# Designing an antibody Fv against an archaeal AsnC/Lrp protein

The target is an archaeal transcription regulator AsnC/Lrp ligand binding domain-containing protein.

Target sequence: MQSGISVFIGAVTDEKIKTANIVASIRPVKGVKTIYELTGTLDLLIFAQSDSLHEINNLVEAVRACGGVKETTTYIVLESTENKQ

Starting Fv, numbered sequentially along each chain: VH: EVQLLESGGGLVQPGGSLRLSCAASGFTFSKYAMSWVRQAPGKGLEWVSAINASGGSTYYADSVKGRFTISRDNSKNTLYLQMNSLRAEDTAVYYCVKDPVGSDNNPGAYFDSWGRGTTVTVSS VL: QSVLTQPPSVSEAPGQRVTIACSGSSSNVNIALVSWYQQLPGKAPTLLIYYNKYRQSGVSDRFSGSKSGTSASLAISGLQSEDEADYYCAAYDVSRGALVFGGGTKVTVL

Backbone model:
Amino acid sequence: MQSGISVFIGAVTDEKIKTANIVASIRPVKGVKTIYELTGTLDLLIFAQSDSLHEINNLVEAVRACGGVKETTTYIVLESTENKQ
Amino acid sequence: EVQLLESGGGLVQPGGSLRLSCAASGFTFSKYAMSWVRQAPGKGLEWVSAINASGGSTYYADSVKGRFTISRDNSKNTLYLQMNSLRAEDTAVYYCVKDPVGSDNNPGAYFDSWGRGTTVTVSS
Amino acid sequence: QSVLTQPPSVSEAPGQRVTIACSGSSSNVNIALVSWYQQLPGKAPTLLIYYNKYRQSGVSDRFSGSKSGTSASLAISGLQSEDEADYYCAAYDVSRGALVFGGGTKVTVL
């Protein structure tokens, strides 16, 4: 099992830009693992992992720098519980 | 230290074939997408092909589709480019490049490590 | 013809500052992250800048990157003879599904 810091980044996106293009621009950001397109007040929820808080800050700033990303909120994961099948 | 060592270049006639290899070390090869980038004599850089970390997805520039095949052997830490039906415009230095993102679904946003290149010359 | 447009050459005296423009579009530079590469004469390219503005490890703080709209810029301050090289911008292009490069800019130190 890899260890590290896991985060979720909630993003609000620009409606004028196709969401698929915004997702494509975020996918190359180091540490990004999964991008969920959502209904509701957030448009994207991005799961990412990194080895340090410094790297977490860098990946958050990189996501913010992708075109069409208007606002982000970062949620650092404290604990996770997996329901195995 | 990341090292990427290309080989297999040479002189070949139009219509011929070559297989390029890139030996990788200094990182966990199987975690990262890889690409080939080429540079024709006196010209700029052109992305050629990419392969995801597992080898399950491959991507090609329009100029090489149907003629080139990228592959990897993660047990040997080696990236390959099979080049068939070579043309004069394929003459270039071919660079093996590492994508630090590790994405299975994207040919990559930037290349943090470059090999020294291997020269392919296609000439009669 | 390259997808991203760079001036073919720029030059300046030692100690001065040069900037290199990289003009793209809404499908690349505007939406995606820009990287910059240095190619010294006879050598392979090396990464200078990623994510628009972050320097790769070992790269002098004389190099800086920025992006606005569909244009990105690389600046070299305190120009030195060792900076004579070709410089390339790159960005992912969402419409092509591929990384695209600029045509390169030769920097000459006068």
């Amino acid at each position: 099992m890899q260890s590290g810091i896991s985060v979720f980044i909630g993003a609000v996106t620009d409606e004028k830009i196709k969401t698929a293009n915004i997702v494509a621009s975020i996918r190359p950001v180091k540490g990004v693992k999964t991008i969920y397109e959502l209904t509701g007040t957030l448009d994207l929820l991005i799961f990412a992992q990194s080895d340090s808080l410094h790297e977490i800050n860098n990946l958050v700033e990189a996501v913010r720098a992708c075109g069409g990303v208007k606002e982000t909120t970062t949620y650092i994961v404290l604990e996770s519980t997996e329901n195995k099948q | 230290e990341v090292q990427l060592l290309e080989s297999g270049g040479g002189l070949v006639q139009p219509g011929g074939s070559l297989r390029l290899s890139c030996a990788a070390s200094g990182f966990t090869f199987s975690k990262y997408a890889m690409s080939w980038v080429r540079q024709a004599p006196g010209k700029g850089l052109e992305w050629v092909s990419a392969i995801n970390a597992s080898g399950g997805s491959t991507y090609y520039a329009d100029s090489v589709k149907g003629r080139f095949t990228i592959s990897r052997d993660n047990s040997k830490n080696t990236l390959y480019l099979q080049m068939n039906s070579l043309r004069a415009e394929d003459t270039a230095v071919y660079y093996c490049v590492k994508d630090p993102v590790g994405s299975d679904n994207n040919p990559g946003a930037y290349f943090d490590s470059w090999g020294r290149g291997t020269t392919v010359t296609v000439s009669s | 013809q390259s997808v991203l447009t760079q001036p073919p050459s720029v030059s300046e005296a030692p100690g001065q500052r040069v900037t290199i423009a990289c003009s793209g579009s809404s499908s690349n530079v505007n939406i995606a992250l820009v990287s910059w590469y240095q190619q010294l004469p006879g050598k392979a390219p090396t990464l200078l800048i990623y994510y628009n503005k972050y320097r790769q490890s070992g790269v002098s703080d004389r190099f800086s990157g920025s992006k606005s709209g569909t244009s990105a810029s690389l600046a070299i301050s305190g120009l030195q003879s060792e900076d004579e090289a070709d410089y390339y911008c790159a960005a992912y292009d969402v419409s092509r599904g591929a990384l695209v490069f600029g045509g390169g800019t030769k920097v000459t130190v006068l």

All structures here are computed, so every effect on binding is a prediction, not a measurement.

## The light-chain loops and CDR-H3

Trial 1 changes light-chain Lys53 to Ser and Val94 to Ser, and the modelled interface deteriorates sharply against the starting design, our first reference. Lys53, in CDR-L2, has no steady contact, whereas Val94, in CDR-L3, rests on the target's helical Asn21 and Ala24. Lost packing is a plausible cause, but the variant cannot be placed reliably.

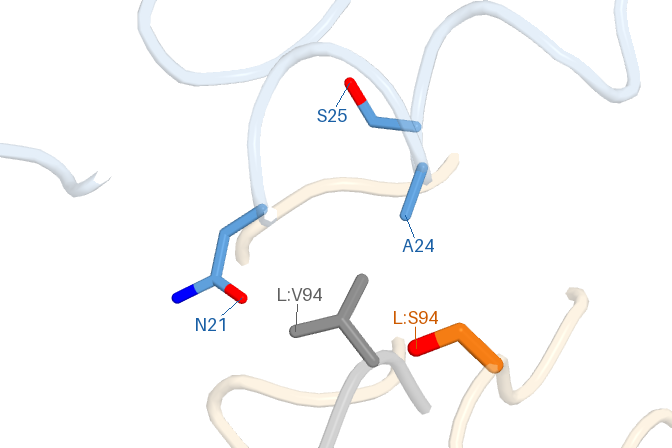
Light-chain Val94 to Ser, with the old side chain gray, the new one orange, and target Asn21, Ala24 and Ser25 blue. Each close-up shows one of several predicted models, with close polar atoms joined by dashes; the discussion ignores those that don't recur across predictions.

Trial 2, light-chain Tyr51 to Phe, Asn52 to Trp and Val94 to Phe, is expected to give a much weaker binder. Tyr51, in CDR-L2, lies against target Val29 and Ala62 and hydrogen-bonds to the Lys30 backbone. Phenylalanine lacks its hydroxyl, and the other edits add bulk that may not fit. No dependable pose emerges.

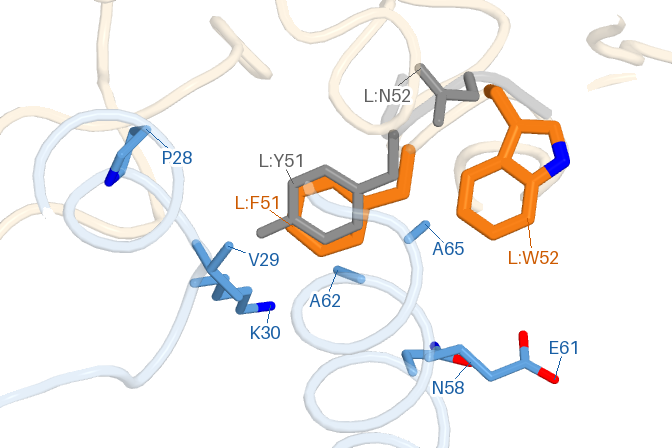
Light-chain Tyr51 to Phe and Asn52 to Trp, near target Val29, Lys30, Ala62 and Ala65.

With heavy-chain Lys31 to Arg and Ala109 to Val, plus light-chain Asn52 to Ala, the modelled interface deteriorates badly in trial 3. Lys31 and Asn52 only graze the target, but Ala109, in CDR-H3, sits against target Pro28. A branched valine could crowd that spot, although the new arrangement is uncertain.

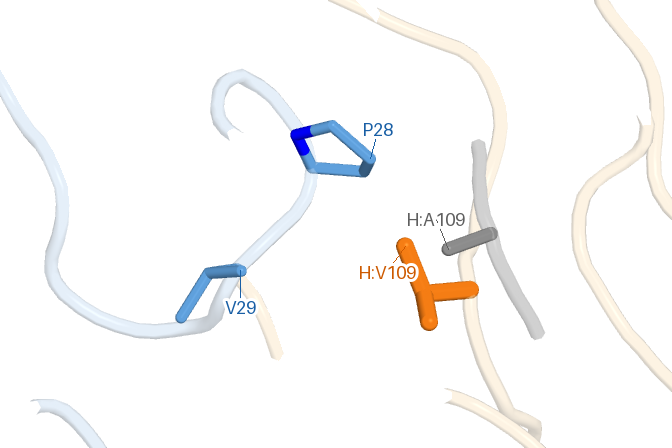
Heavy-chain Ala109 to Val, beside target Pro28 and Val29.

Trial 4 combines heavy-chain Gly102 to Asp and Asn106 to His with light-chain Tyr54 to Phe. The modelled interface improves, and this becomes the reference. Glancing contacts become packing, with His106 on target Pro28 and Phe54 on target Asn58 and Glu61, while Asp102 finds no steady partner. Light-chain Lys53 gains a salt bridge to Glu61, though heavy-chain Val101 stops packing against target Val29. Better-seated rings may explain the gain, but no edit is isolated.

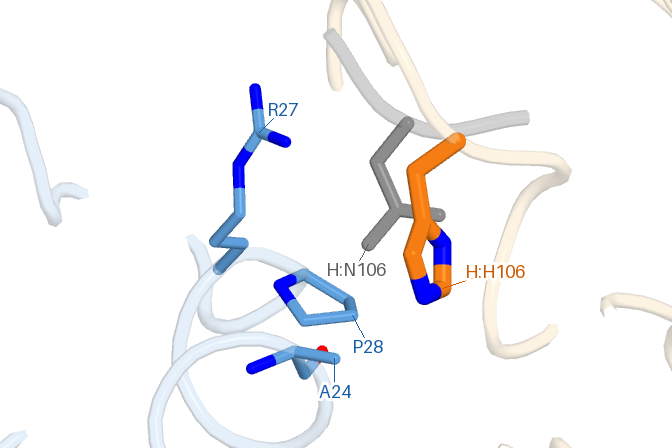
Heavy-chain Asn106 to His, near target Ala24, Arg27 and Pro28.

## Along the target's Asn58–Ala65 helix

Trial 5 makes heavy-chain Pro100 to Lys with light-chain Phe54 to Arg and Val94 to Glu, and a far weaker binder is expected. Charges replace nonpolar residues that brush target Lys30, cover Asn58 and Glu61, and meet Asn21, respectively. Burying charge can be costly, but there is no trustworthy pose to check.

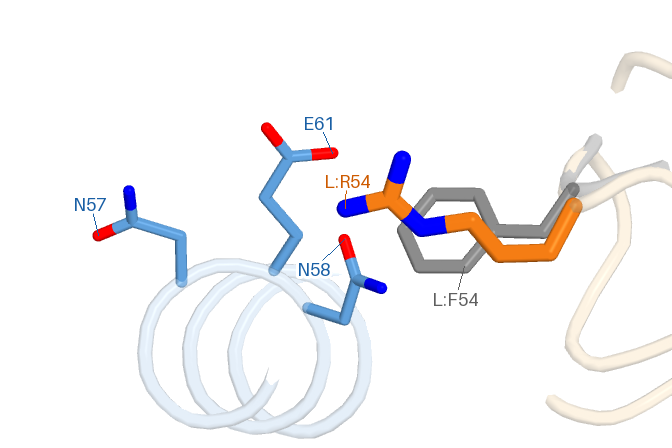
Light-chain Phe54 to Arg, overlaid on the earlier pose, with target Asn57, Asn58 and Glu61.

In trial 6, heavy-chain Pro100 to Lys accompanies light-chain Tyr51 to Ile and Lys53 to Tyr. The modelled interface deteriorates severely, leaving the docking unresolved. Isoleucine cannot reproduce Tyr51's hydrogen bond to target Lys30, and neutral tyrosine cannot keep Lys53's salt bridge to target Glu61. Either loss could matter.

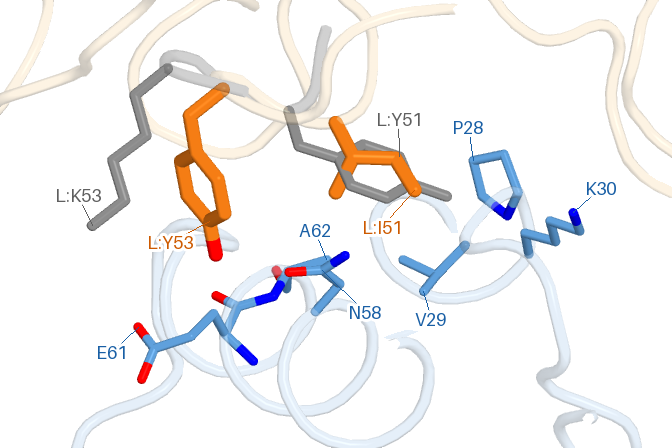
Light-chain Tyr51 to Ile and Lys53 to Tyr, near target Val29, Lys30, Glu61 and Ala62.

Trial 7 brings heavy-chain Pro100 to Thr with light-chain Leu33 to Phe and Phe54 to Tyr, and is expected to yield a much weaker binder. Leu33, in CDR-L1, nestles against target Ala65 and Cys66. A rigid ring may be too large there, though without a reliable pose that is conjecture.

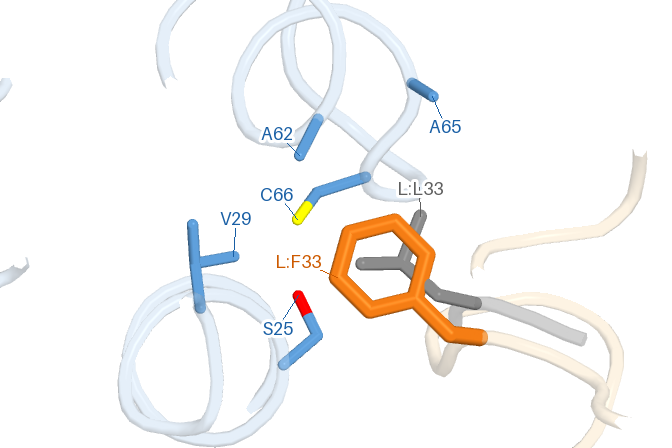
Light-chain Leu33 to Phe, beside target Ala62, Ala65 and Cys66.

Light-chain Ile31 to Leu, Ala32 to Ser and Phe54 to His leave the modelled interface about as good in trial 8, so the reference stays. Leu31 keeps the backbone-to-backbone bond with target Gly67, but loses packing on Ile22 and trades a hydrogen bond to Ser25 for packing. Ser32, like alanine, skims target Ser25. His54 gives up target Asn58 but adds a hydrogen bond to Glu61. These exchanges may balance.

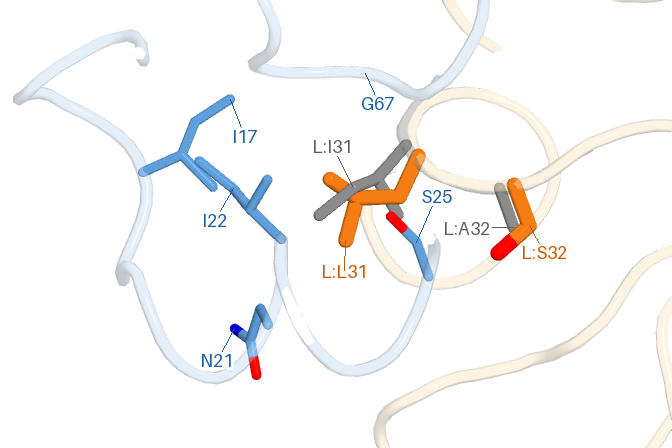
Light-chain Ile31 to Leu and Ala32 to Ser, near target Asn21, Ile22, Ser25 and Gly67.

Trial 9 tries light-chain Asn30 to Gly, Tyr51 to Pro and Phe54 to Trp, and the modelled interface deteriorates. Pro51 retains target Ala62 but loses Val29 and the Lys30 bond. Trp54, despite its size, packs only against target Glu61. Position 30 remains marginal, so the thinner CDR-L2 contacts are the likelier cause.

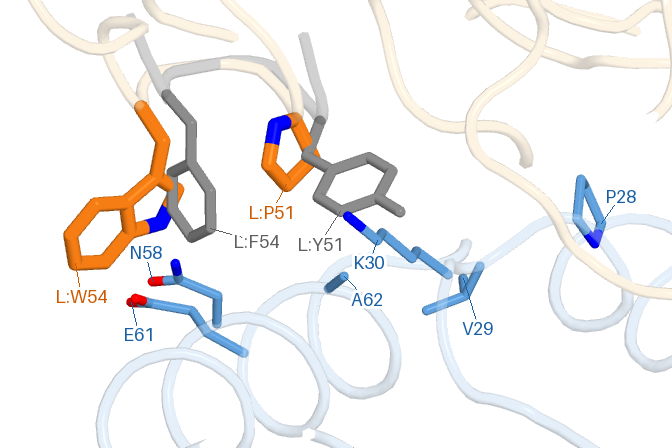
Light-chain Tyr51 to Pro and Phe54 to Trp, with target Val29, Lys30, Asn58, Glu61 and Ala62.

## The target's Ala24–Val32 stretch and neighbouring helix

Trial 10 pairs heavy-chain Val101 to Gly with light-chain Ala32 to Thr. Predicted binding hardly changes, and neither edit is kept. Removing the CDR-H3 valine leaves only a faint touch on target Lys30, and light-chain Lys53 loses its salt bridge. The larger Thr32 now packs against target Ser25, perhaps compensating.

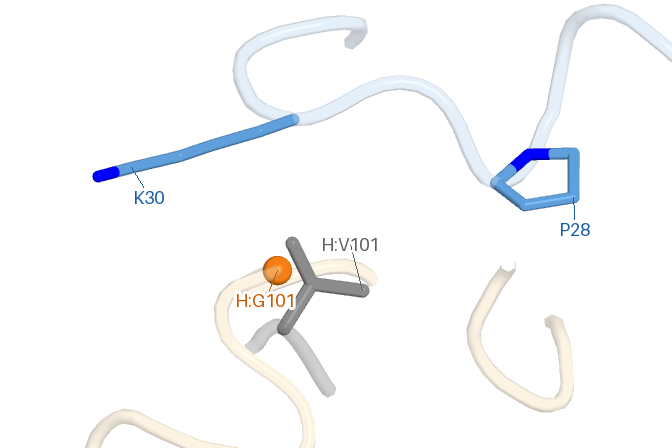
Heavy-chain Val101 to Gly, beside target Pro28 and Lys30.

After heavy-chain Asn105 to Asp and light-chain Tyr51 to Gly and Phe54 to Leu in trial 11, the modelled interface deteriorates greatly. Asn105 merely brushes target Arg27, so suspicion falls on removing the CDR-L2 rings that cover target Val29, Ala62, Asn58 and Glu61. The variant finds no convincing placement.

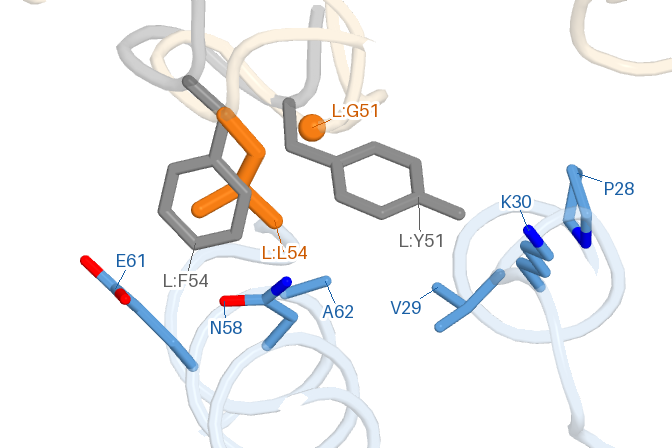
Light-chain Tyr51 to Gly and Phe54 to Leu, near target Val29, Asn58, Glu61 and Ala62.

Trial 12, heavy-chain His106 to Phe with light-chain Asn30 to Gly, is expected to give a stronger binder and becomes the reference. Phe106 exchanges histidine's packing on target Pro28 for a light touch on Arg27, while Gly30 grazes target Gly67 as asparagine does. The contacts do not explain the gain.

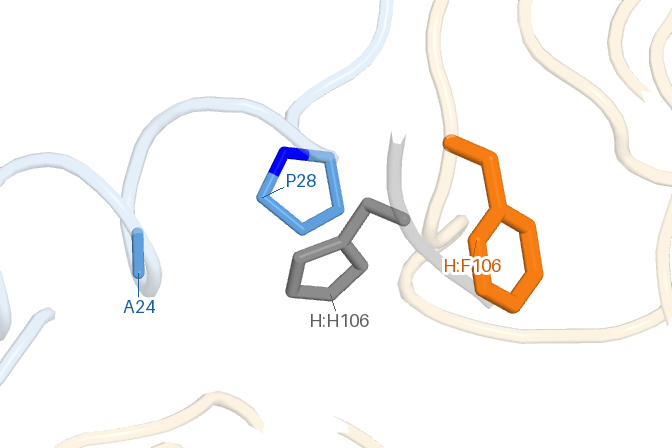
Heavy-chain His106 to Phe, with target Ala24 and Pro28.

Trial 13 introduces light-chain Gly30 to Leu, Ala32 to Leu and Phe54 to Leu, and a far weaker binder is expected. The small CDR-L1 residues lie close to target Gly67 and Ser25, where leucines may lack room, and position 54 loses its flat face against target Asn58 and Glu61. The new pose is too uncertain to say more.

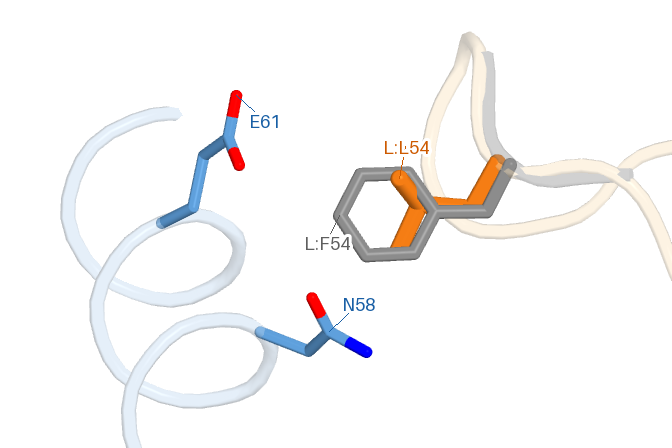
Light-chain Phe54 to Leu, overlaid on the earlier pose, with target Asn58 and Glu61.

In trial 14, heavy-chain Ser103 to Gly joins light-chain Leu33 to Phe and Tyr51 to Phe. The modelled interface deteriorates steeply, with no credible docking. Ser103 has no steady contact, which points toward crowding at target Ala65 and Cys66, or the missing hydroxyl at target Lys30.

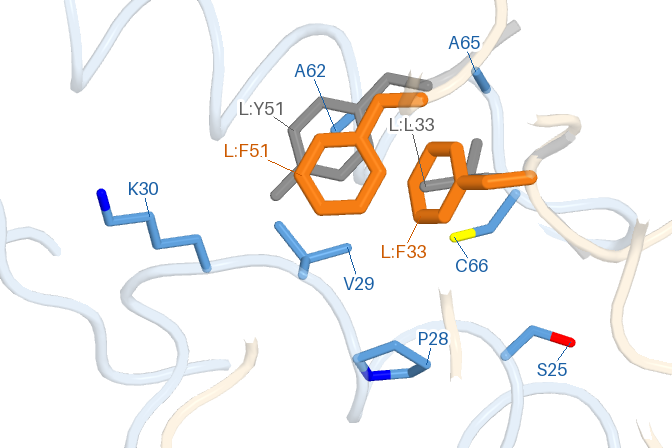
Light-chain Leu33 to Phe and Tyr51 to Phe, near target Val29, Lys30, Ala65 and Cys66.

Trial 15 makes heavy-chain Asn105 to Asp with light-chain Phe54 to Tyr and Tyr92 to Arg, and the design is expected to be a weaker binder. Yet polar contacts grow. From formerly marginal positions, Asp105 forms a salt bridge with target Arg27 and Arg92 hydrogen-bonds to the target's Ala24 backbone. Tyr54 swaps packing on target Glu61 for a hydrogen bond. These bonds may not repay the cost of shedding water.

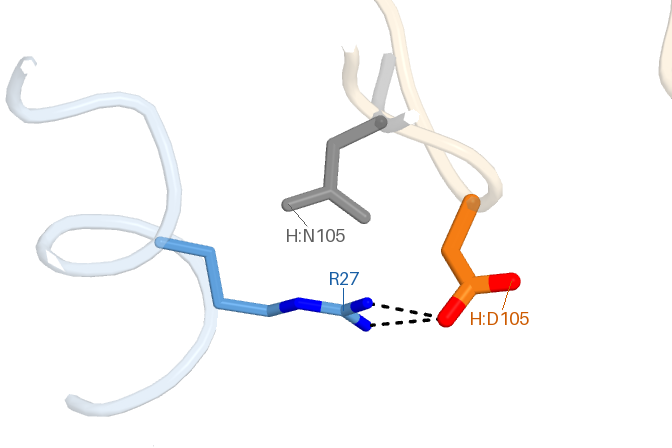
Heavy-chain Asn105 to Asp beside target Arg27, with the old binder overlaid on the new pose.

With heavy-chain Ala33 to Arg and light-chain Ala32 to Thr, trial 16 sees the modelled interface deteriorate. Thr32 again settles on target Ser25, heavy-chain Val101 gains packing on target Pro28, and heavy-chain Phe106 gains it on Arg27 and Pro28. Position 33, in CDR-H1, has no steady partner before or after, so the contacts leave this decline unexplained.

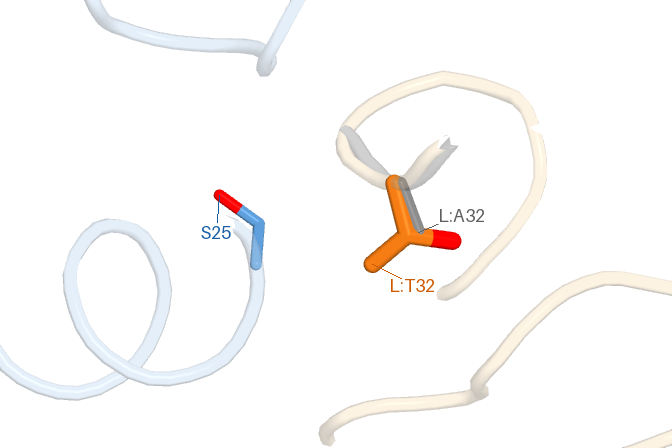
Light-chain Ala32 to Thr, beside target Ser25.

Trial 17 combines heavy-chain Ser54 to Gly with light-chain Tyr92 to Leu and Ala98 to Gly. The modelled interface improves, and all three edits are kept. Neither glycine position has a steady contact, and Leu92 adds only a faint touch on target Pro28 to that on Ala24. Light-chain Val94 regains target Ala24, while heavy-chain Val101 loses its packing on target Lys30. A slimmer CDR-L3 may sit more comfortably, though the edits cannot be separated.

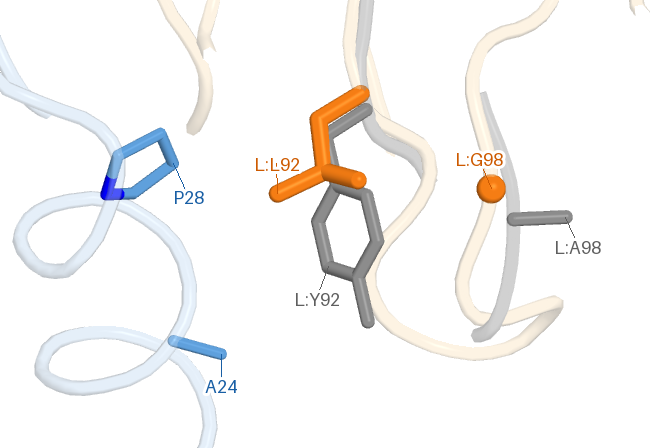
Light-chain Tyr92 to Leu and Ala98 to Gly, near target Ala24 and Pro28.

## The whole interface

The best design, from trial 17, also carries the edits of trials 4 and 12, with phenylalanine at heavy-chain position 106. It is expected to be a much stronger binder than the start, although confidence in its modelled interface is only moderate.

Final Fv: VH: EVQLLESGGGLVQPGGSLRLSCAASGFTFSKYAMSWVRQAPGKGLEWVSAINAGGGSTYYADSVKGRFTISRDNSKNTLYLQMNSLRAEDTAVYYCVKDPVDSDNFPGAYFDSWGRGTTVTVSS VL: QSVLTQPPSVSEAPGQRVTIACSGSSSNVGIALVSWYQQLPGKAPTLLIYYNKFRQSGVSDRFSGSKSGTSASLAISGLQSEDEADYYCAALDVSRGGLVFGGGTKVTVL

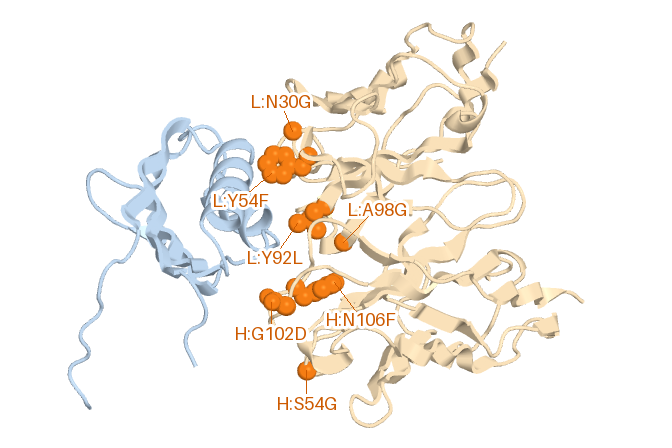
The final complex, with the target pale blue, the binder pale orange and side chains that differ from the start as orange spheres.

The predictions favor largely nonpolar light-chain packing, secured by hydrogen bonds to the target's backbone. Light-chain Tyr51 supplies a ring for target Val29 and Ala62 and a hydroxyl for Lys30. Light-chain Phe54 covers target Asn58 and Glu61, where histidine also appears tolerable. Aliphatic side chains suit the other light-chain anchors: Ile31, or perhaps leucine, at target Asn21 and Gly67; Leu33 at Ala62, Ala65 and Cys66; and Val94 at Asn21 and Ala24. Heavy-chain Asn105 adds a hydrogen bond to the target's Val32 backbone.

They disfavor replacing light-chain Tyr51 or Val94 or heavy-chain Pro100, enlarging light-chain Leu33 to phenylalanine, and adding charge at contact positions. Because every trial combines edits, these are trends, and extra contacts alone do not ensure stronger predicted binding.